# Minibinder against a Bacillota glycosyltransferase

The target is a glycosyltransferase from Bacillota.

Target sequence: MRRVNILGVEISAVNKETAIQYLLENMDKARGRYICACNVHTTVTAHENLDYQAVQNNSFMTLPDGKPLSSVGVRRGYSEMGRVTGPDFMEQVIAATEKSDARHYFYGTTQKNLNALLEYLKANYPQLSIVGCEPSLFRPLTVQEETALCDRINESKADFVWVALGAPRQEKFCAKLSKNTKAVWIAVGGAFNVISGVIPRAPQWMQDHSLEWFYRFMKEPRRLFKRYFVTNSKFIWYLFRDNGVER

Starting binder: DDEDYQALLDALIDRFAEIVYDYIKKELIDHAPEGASSLVEVVFGDELTDEELEELKEEGEEKAKKYSEDDLEFIAEVMKEQLEDLFYAVLREQ

Here is the predicted structure of the unmutated complex.
Amino acid sequence: MRRVNILGVEISAVNKETAIQYLLENMDKARGRYICACNVHTTVTAHENLDYQAVQNNSFMTLPDGKPLSSVGVRRGYSEMGRVTGPDFMEQVIAATEKSDARHYFYGTTQKNLNALLEYLKANYPQLSIVGCEPSLFRPLTVQEETALCDRINESKADFVWVALGAPRQEKFCAKLSKNTKAVWIAVGGAFNVISGVIPRAPQWMQDHSLEWFYRFMKEPRRLFKRYFVTNSKFIWYLFRDNGVER
Amino acid sequence: DDEDYQALLDALIDRFAEIVYDYIKKELIDHAPEGASSLVEVVFGDELTDEELEELKEEGEEKAKKYSEDDLEFIAEVMKEQLEDLFYAVLREQ
């Protein structure tokens, strides 16, 4: 699998279809390894933190979870590289494996949110083999707890471990624990909540205030524009400085 | 109803991102050395001394002179993509 180096991060040159095909065709090589998704923020974080960069670069795949990342890849000649979000990747892998003997294990988030995910999966993918689910403890695990988790995952014979702990913790967690299992671990962040519909909408602003953000933006466009540059400008500067836009 | 509101929201975001994109593209193409200096100020203005900022601004201005119009247009497109993500993030927090 080819990777595009973006600010020191080796991003897999894939789209949704090729990412899923590569994983499913290479499960024997993916077992005991992990998959990350990388967006602009985590790319800048990894650029500035070499330990986190190594976690991203030692993955089985690092998905381009941001249009700017796939756009750089396309510019460098990977014409079919496209954005692959955690929720899309997770649900498409689930759909592709629903009627197979593939076994799925889910770890992270709250028990309430896991229950919502399980309800969604049972309703929409009734043949999916779910062999375990566990909420996060919202603290680092002890070595004994890590060992016990890996033992439970191996006893379940899981093929896929889906992890929702949030970046950068989830990628480091997957890198540490995946090597002790025969499963591929996939760090997906908020995908559990997006897929299940738990992520709250702003229904009142949708109905009564759908244009209020626009009114506020038009009244203070300089403040929002400055926030945009401050929050995400480092990616642009690093790309600009490091000749990352060259073909 | 949710699909109708989402479609309207998507159209509004696309329209305003395009307006901002046209502005950014004009500034980067017509005033690329000054645009690079403005980017340095936005990114590092609160982090660096005035001397350090001027050194980076000079580096940015020299780099901008080496980039083609096509390179600068690509940077503007990346900025537009980030602006769209910002709008969606802000709306989700509302």

All structures here are computed, and the effect of each sequence change is inferred from those predictions rather than measured.

## 1. V42A

The predicted effect of V42A on binding, judged against the starting binder, is an improvement. The start has no reliable docking position, whereas this design settles with A42, in the binder's second helix, just grazing target F229. So light a contact explains little, though the smaller side chain may let the helix sit closer. This design becomes the reference, the best so far, on which the next swap is made.

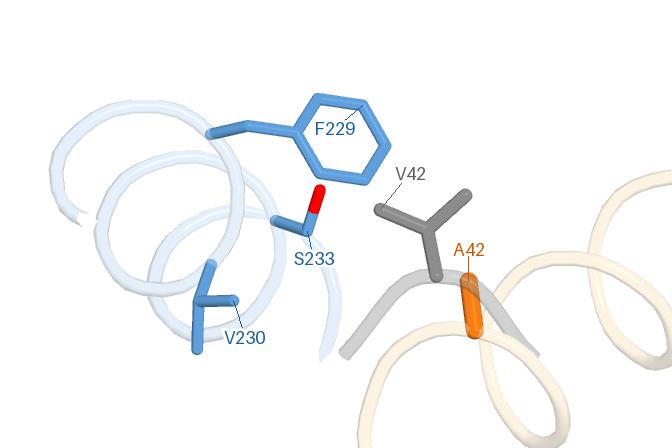
V42A near target F229, V230 and S233, with the old side chain gray, the new one orange and target residues blue. Each close-up shows one of several predicted models, with close polar atoms joined by dashes; only those that persist from model to model count as bonds in the text.

## 2. E59Q

The E59Q variant is assessed next, and its predicted binding is weaker than the reference's. E59, in the binder's third helix, only brushes target R241, yet with glutamine the model finds no dependable pose. Removing a negative charge near that arginine may cost some longer-range attraction. E59 stays.

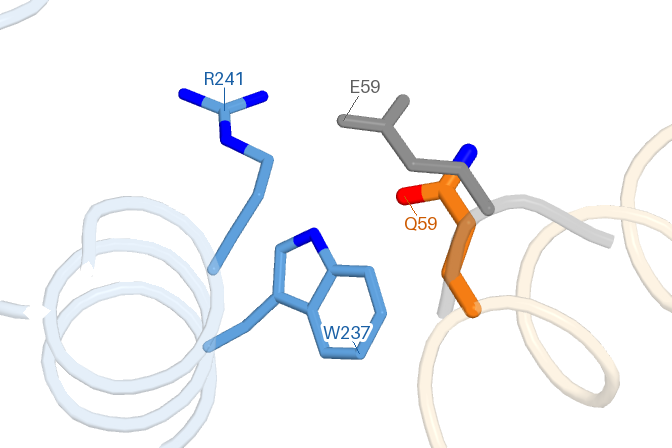
E59Q beside target W237 and R241.

## 3. Y67M and F74Q

With Y67M and F74Q, the binder is expected to hold the target far less tightly than the reference does. Binder loop residue Y67 lies against target F240 and V245 and hydrogen-bonds to the F240 backbone. F74, in the fourth helix, rests on target S71, V72, R75 and V245. With both rings gone, the docking becomes uncertain. Either loss could be responsible, and neither swap is kept.

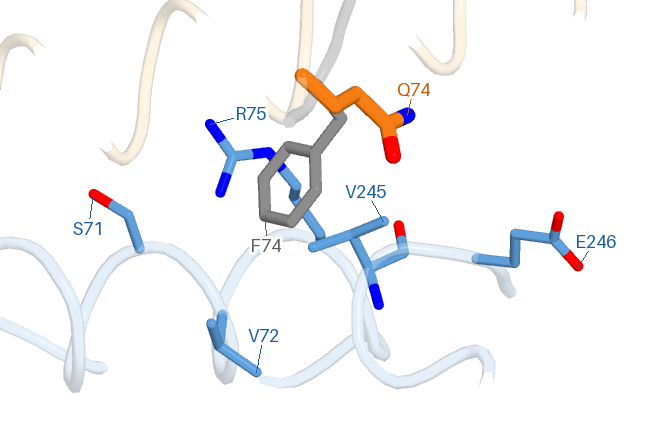
F74Q among target S71, V72, R75 and V245.

## 4. V78A

The computed effect of V78A is a large reduction in binding. V78, in the binder's fourth helix, sits against the hydrophobic target residues F235, I236 and L239. Alanine probably leaves this patch underfilled, and no convincing pose remains. Valine is retained.

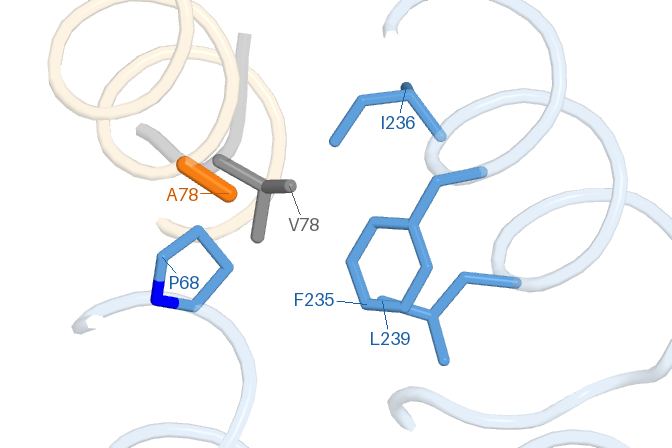
V78A facing target F235, I236 and L239.

## 5. D85K

For D85K, modelled binding is much weaker than the reference's. D85, further along the same helix, forms a salt bridge with target R83. Lysine puts a positive charge where that arginine had a negative partner, which likely explains why the model can no longer place the binder with confidence. D85 stays.

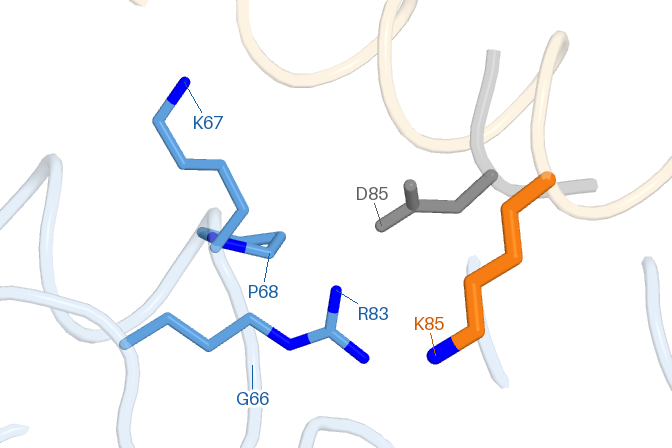
D85K near target K67 and R83.

## 6. Q82L

The Q82L design is predicted to bind more tightly than the reference. Binder Q82 touches target P68, N232 and I236 and hydrogen-bonds to the N232 backbone. Leucine gives up that bond, keeps those neighbors and also reaches target V40. Elsewhere, binder F44 leaves target Y238. The mostly nonpolar pocket seems to value hydrophobic filling above the hydrogen bond. This is the new reference.

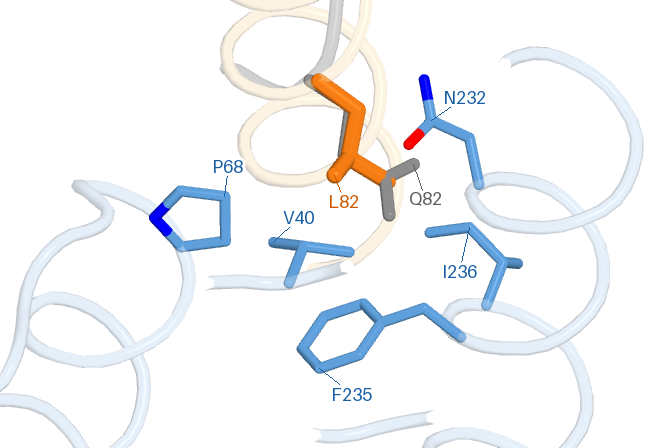
Q82L among target V40, P68, N232 and I236.

## 7. L82V

Judged against the new reference, L82V reduces predicted binding. The shorter side chain picks up target F235 but no longer reaches target V40, suggesting that length matters as well as hydrophobicity. The interface also shifts: binder L86 and E93 gain contacts with target F229 and Y228, respectively, while binder L39 loses target S233 and W237, and binder A64 loses target F240. Leucine remains.

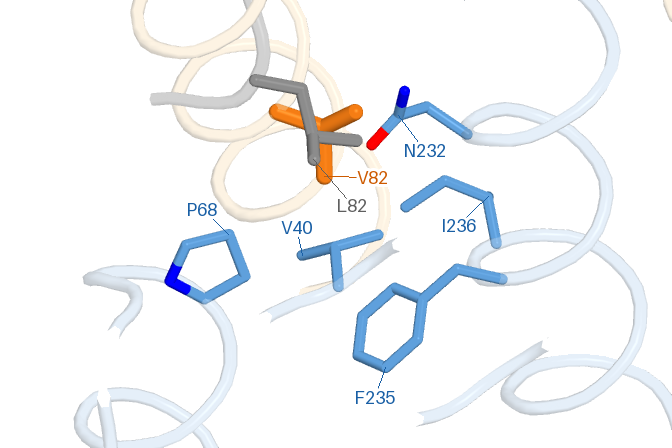
L82V among target V40, P68, F235 and I236.

## 8. V78I

Computed binding for V78I is on par with the reference's. Isoleucine keeps valine's contacts with target F235, I236 and L239 and adds P68, while binder E93 gains a hydrogen bond to target Y228. Given the alanine result, valine appears to supply enough bulk already. The swap is not carried forward.

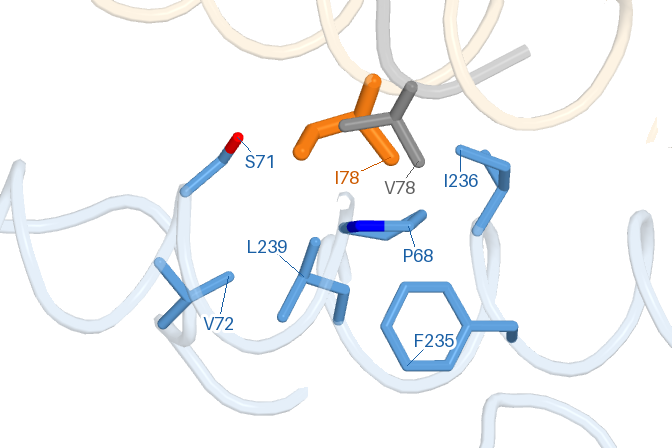
V78I against target P68, F235, I236 and L239.

## 9. D71G

The D71G variant is expected to bind more tightly than the reference. D71, early in the binder's fourth helix, makes a salt bridge with target R75 and leans on V245. Glycine only skims target R75, V245 and E246, but binder Y67 now packs against E246. Removing an acid near that glutamate, or simply making room, may outweigh the lost salt bridge. This design becomes the reference.

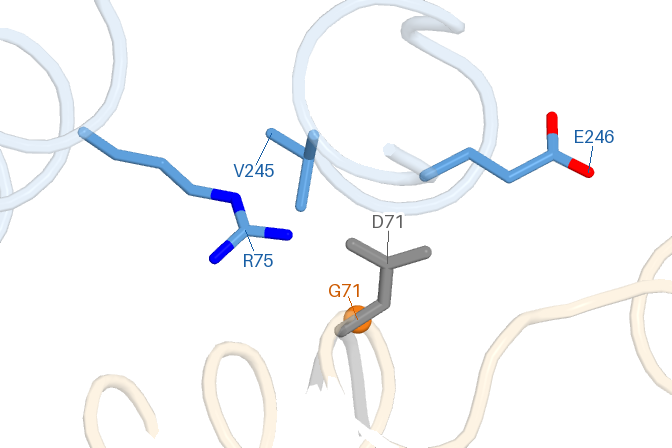
D71G beside target R75, V245 and E246.

## 10. F16Y and F74M

Together, F16Y and F74M cause a large drop in predicted binding, leaving no reliable pose. F16, in the binder's first helix, has no consistent target contact in the reference, while F74 lies on target S71, V72, R75 and V245. Flexible methionine may be a poor substitute for the flat ring, but the new hydroxyl at position 16 could also disturb the binder's fold. Both swaps are dropped.

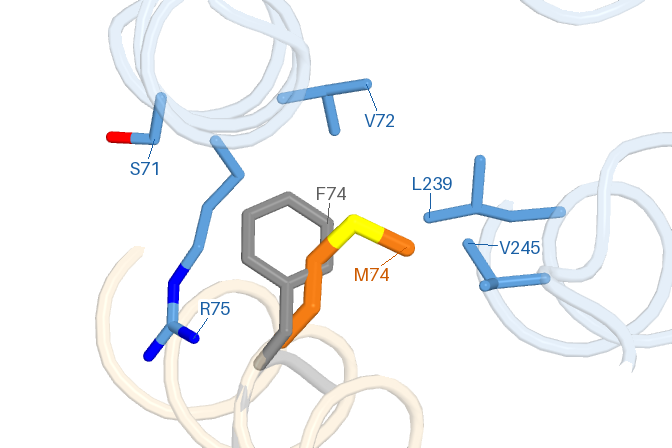
F74M among target S71, V72, R75 and V245.

## 11. G60A

With G60A, modelled binding is about level with the reference's. G60, in the binder's third helix, lightly touches target W237 and F240, and alanine makes firmer contact with W237 alone. The methyl group seems to fit without adding much, so glycine stays.

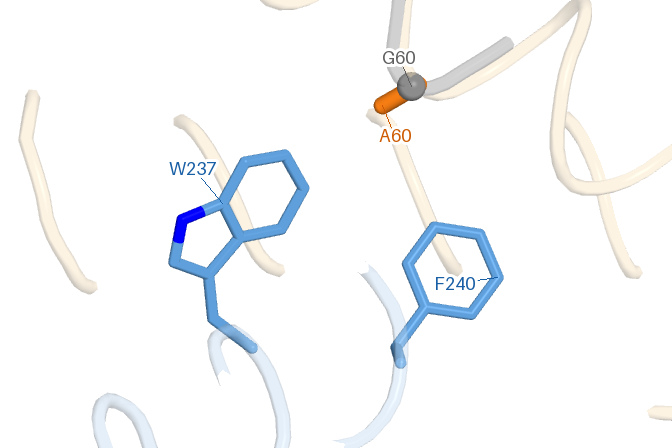
G60A near target W237 and F240.

## 12. A36E and L39F

The design carrying A36E and L39F is predicted to bind far less tightly than the reference. Both positions are in the binder's second helix. A36 rests on target F240, a contact that glutamate loses. L39 lies against target S233, I236 and W237, and phenylalanine loses I236.

Binder F44 gains target K234 and Y238, but binder A42, A64 and A89 all lose contacts, and binder E47 approaches the like-charged target E48. Added charge or bulk may push the helix out of place, though the two effects cannot be separated. Neither swap is kept.

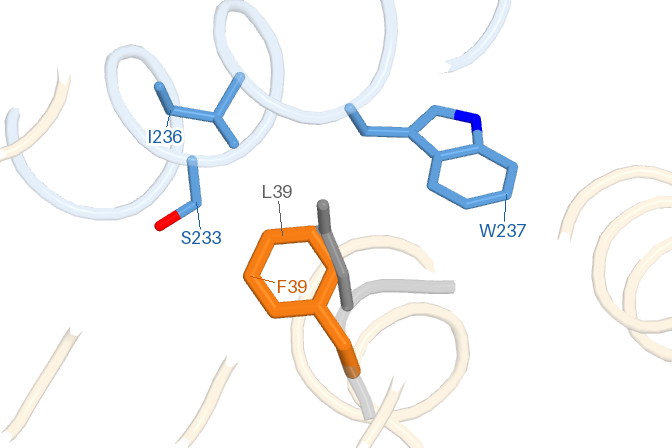
L39F against target S233, I236 and W237.

## 13. G35W and I75L

The combined effect of G35W and I75L on predicted binding is an improvement. G35, in the binder's second helix, has no lasting target contact, whereas tryptophan covers target I236 and F240. In the fourth helix, leucine at 75 keeps target V245 and trades L239 for F240. Fuller hydrophobic coverage of F240 plausibly helps, but neither swap is tested alone. Both enter the reference.

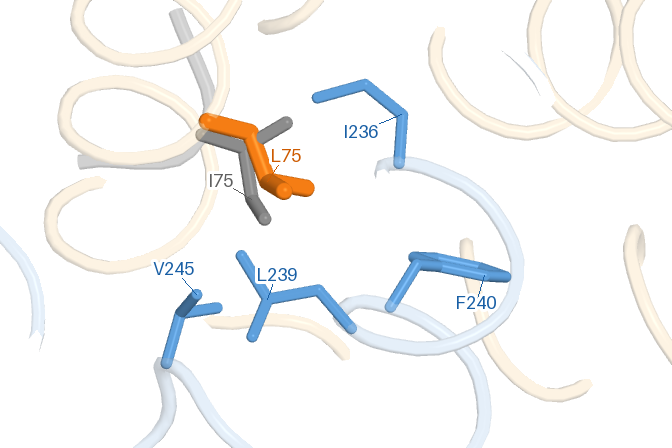
I75L near target L239, F240 and V245.

## 14. A64L

For A64L, computed binding is weaker than the reference's. Alanine and leucine both contact target F240 from the binder's third helix. Binder F44 gains target Y238, and the binder's L82 backbone gains a hydrogen bond to target N232. However, binder L86 loses target F217, and binder F87 loses target W213 and F214. The extra bulk may tilt the binder away from this aromatic patch. A64 stays.

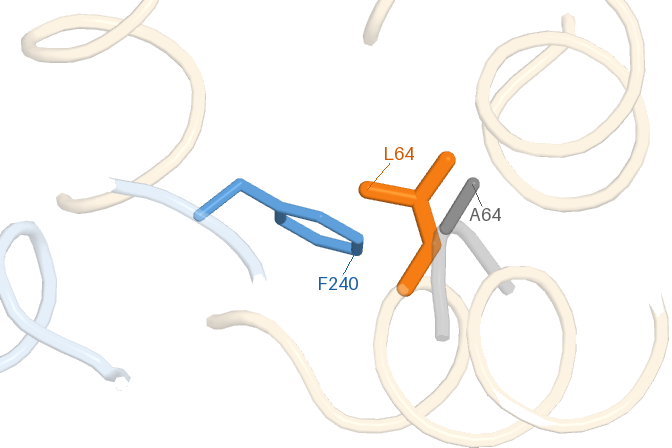
A64L against target F240.

## 15. Q6F and A64L

Pairing Q6F with A64L gives a design expected to bind much less tightly than the reference. Position 6, in the binder's first helix, makes no steady target contact with either side chain, and L64 still meets target F240. Binder F87 again loses target F214, while binder F44 and E93 gain target Y238 and Y228, respectively. The drop exceeds that of A64L alone, which implicates Q6F, but the contacts do not show why. Both swaps are discarded.

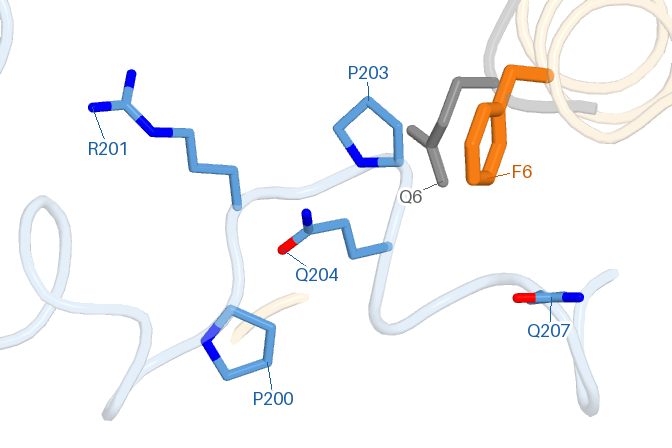
Q6F with target P200, R201, P203 and Q204 nearby.

## 16. Y5R

The predicted effect of Y5R is neutral. In the binder's first helix, Y5 grazes target M206, and arginine instead grazes target Q204 and Q207. This peripheral position seems to contribute little either way, and tyrosine is kept.

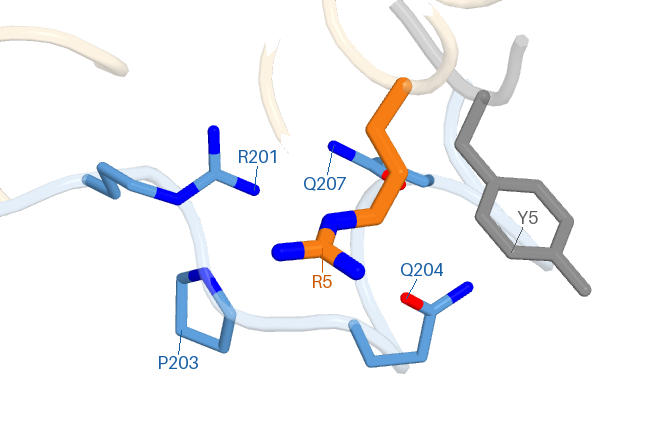
Y5R near target Q204 and Q207.

## What the predictions favor

The best binder is design 13, carrying G35W, V42A, D71G, I75L and Q82L. It has a confidently modelled interface and far better predicted binding than the start.

Final binder: DDEDYQALLDALIDRFAEIVYDYIKKELIDHAPEWASSLVEAVFGDELTDEELEELKEEGEEKAKKYSEDGLEFLAEVMKELLEDLFYAVLREQ

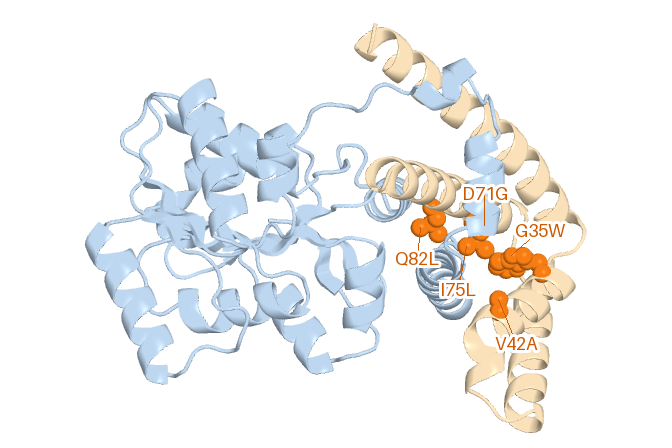
The final complex, with the target pale blue, the binder pale orange and side chains that differ from the start as orange spheres.

The predictions favor well-fitted hydrophobic side chains along the target helix spanning N232 to F240. Binder position 82 does best with leucine, and 78 accepts valine or isoleucine. Binder W35, A36, L39, A64 and L75 cover the area around target I236, W237 and F240. The rings of binder Y67 and F74 are worth keeping, although each was changed only alongside another swap. At the far end of the fourth helix, binder L86, F87, V90 and L91 together cover the target's aromatic patch around W213, F214 and F217.

Among polar contacts, the models favor an acid at binder 85 facing target R83 and, less firmly, glutamate at 59 near target R241. Binder D70 pairs with target R75 and R247, while neighboring position 71 does better as glycine than as aspartate.

The changes to avoid, by these predictions, are shrinking binder 78 or 82, reversing the charge at 85, enlarging 64 to leucine, and combining glutamate at 36 with phenylalanine at 39.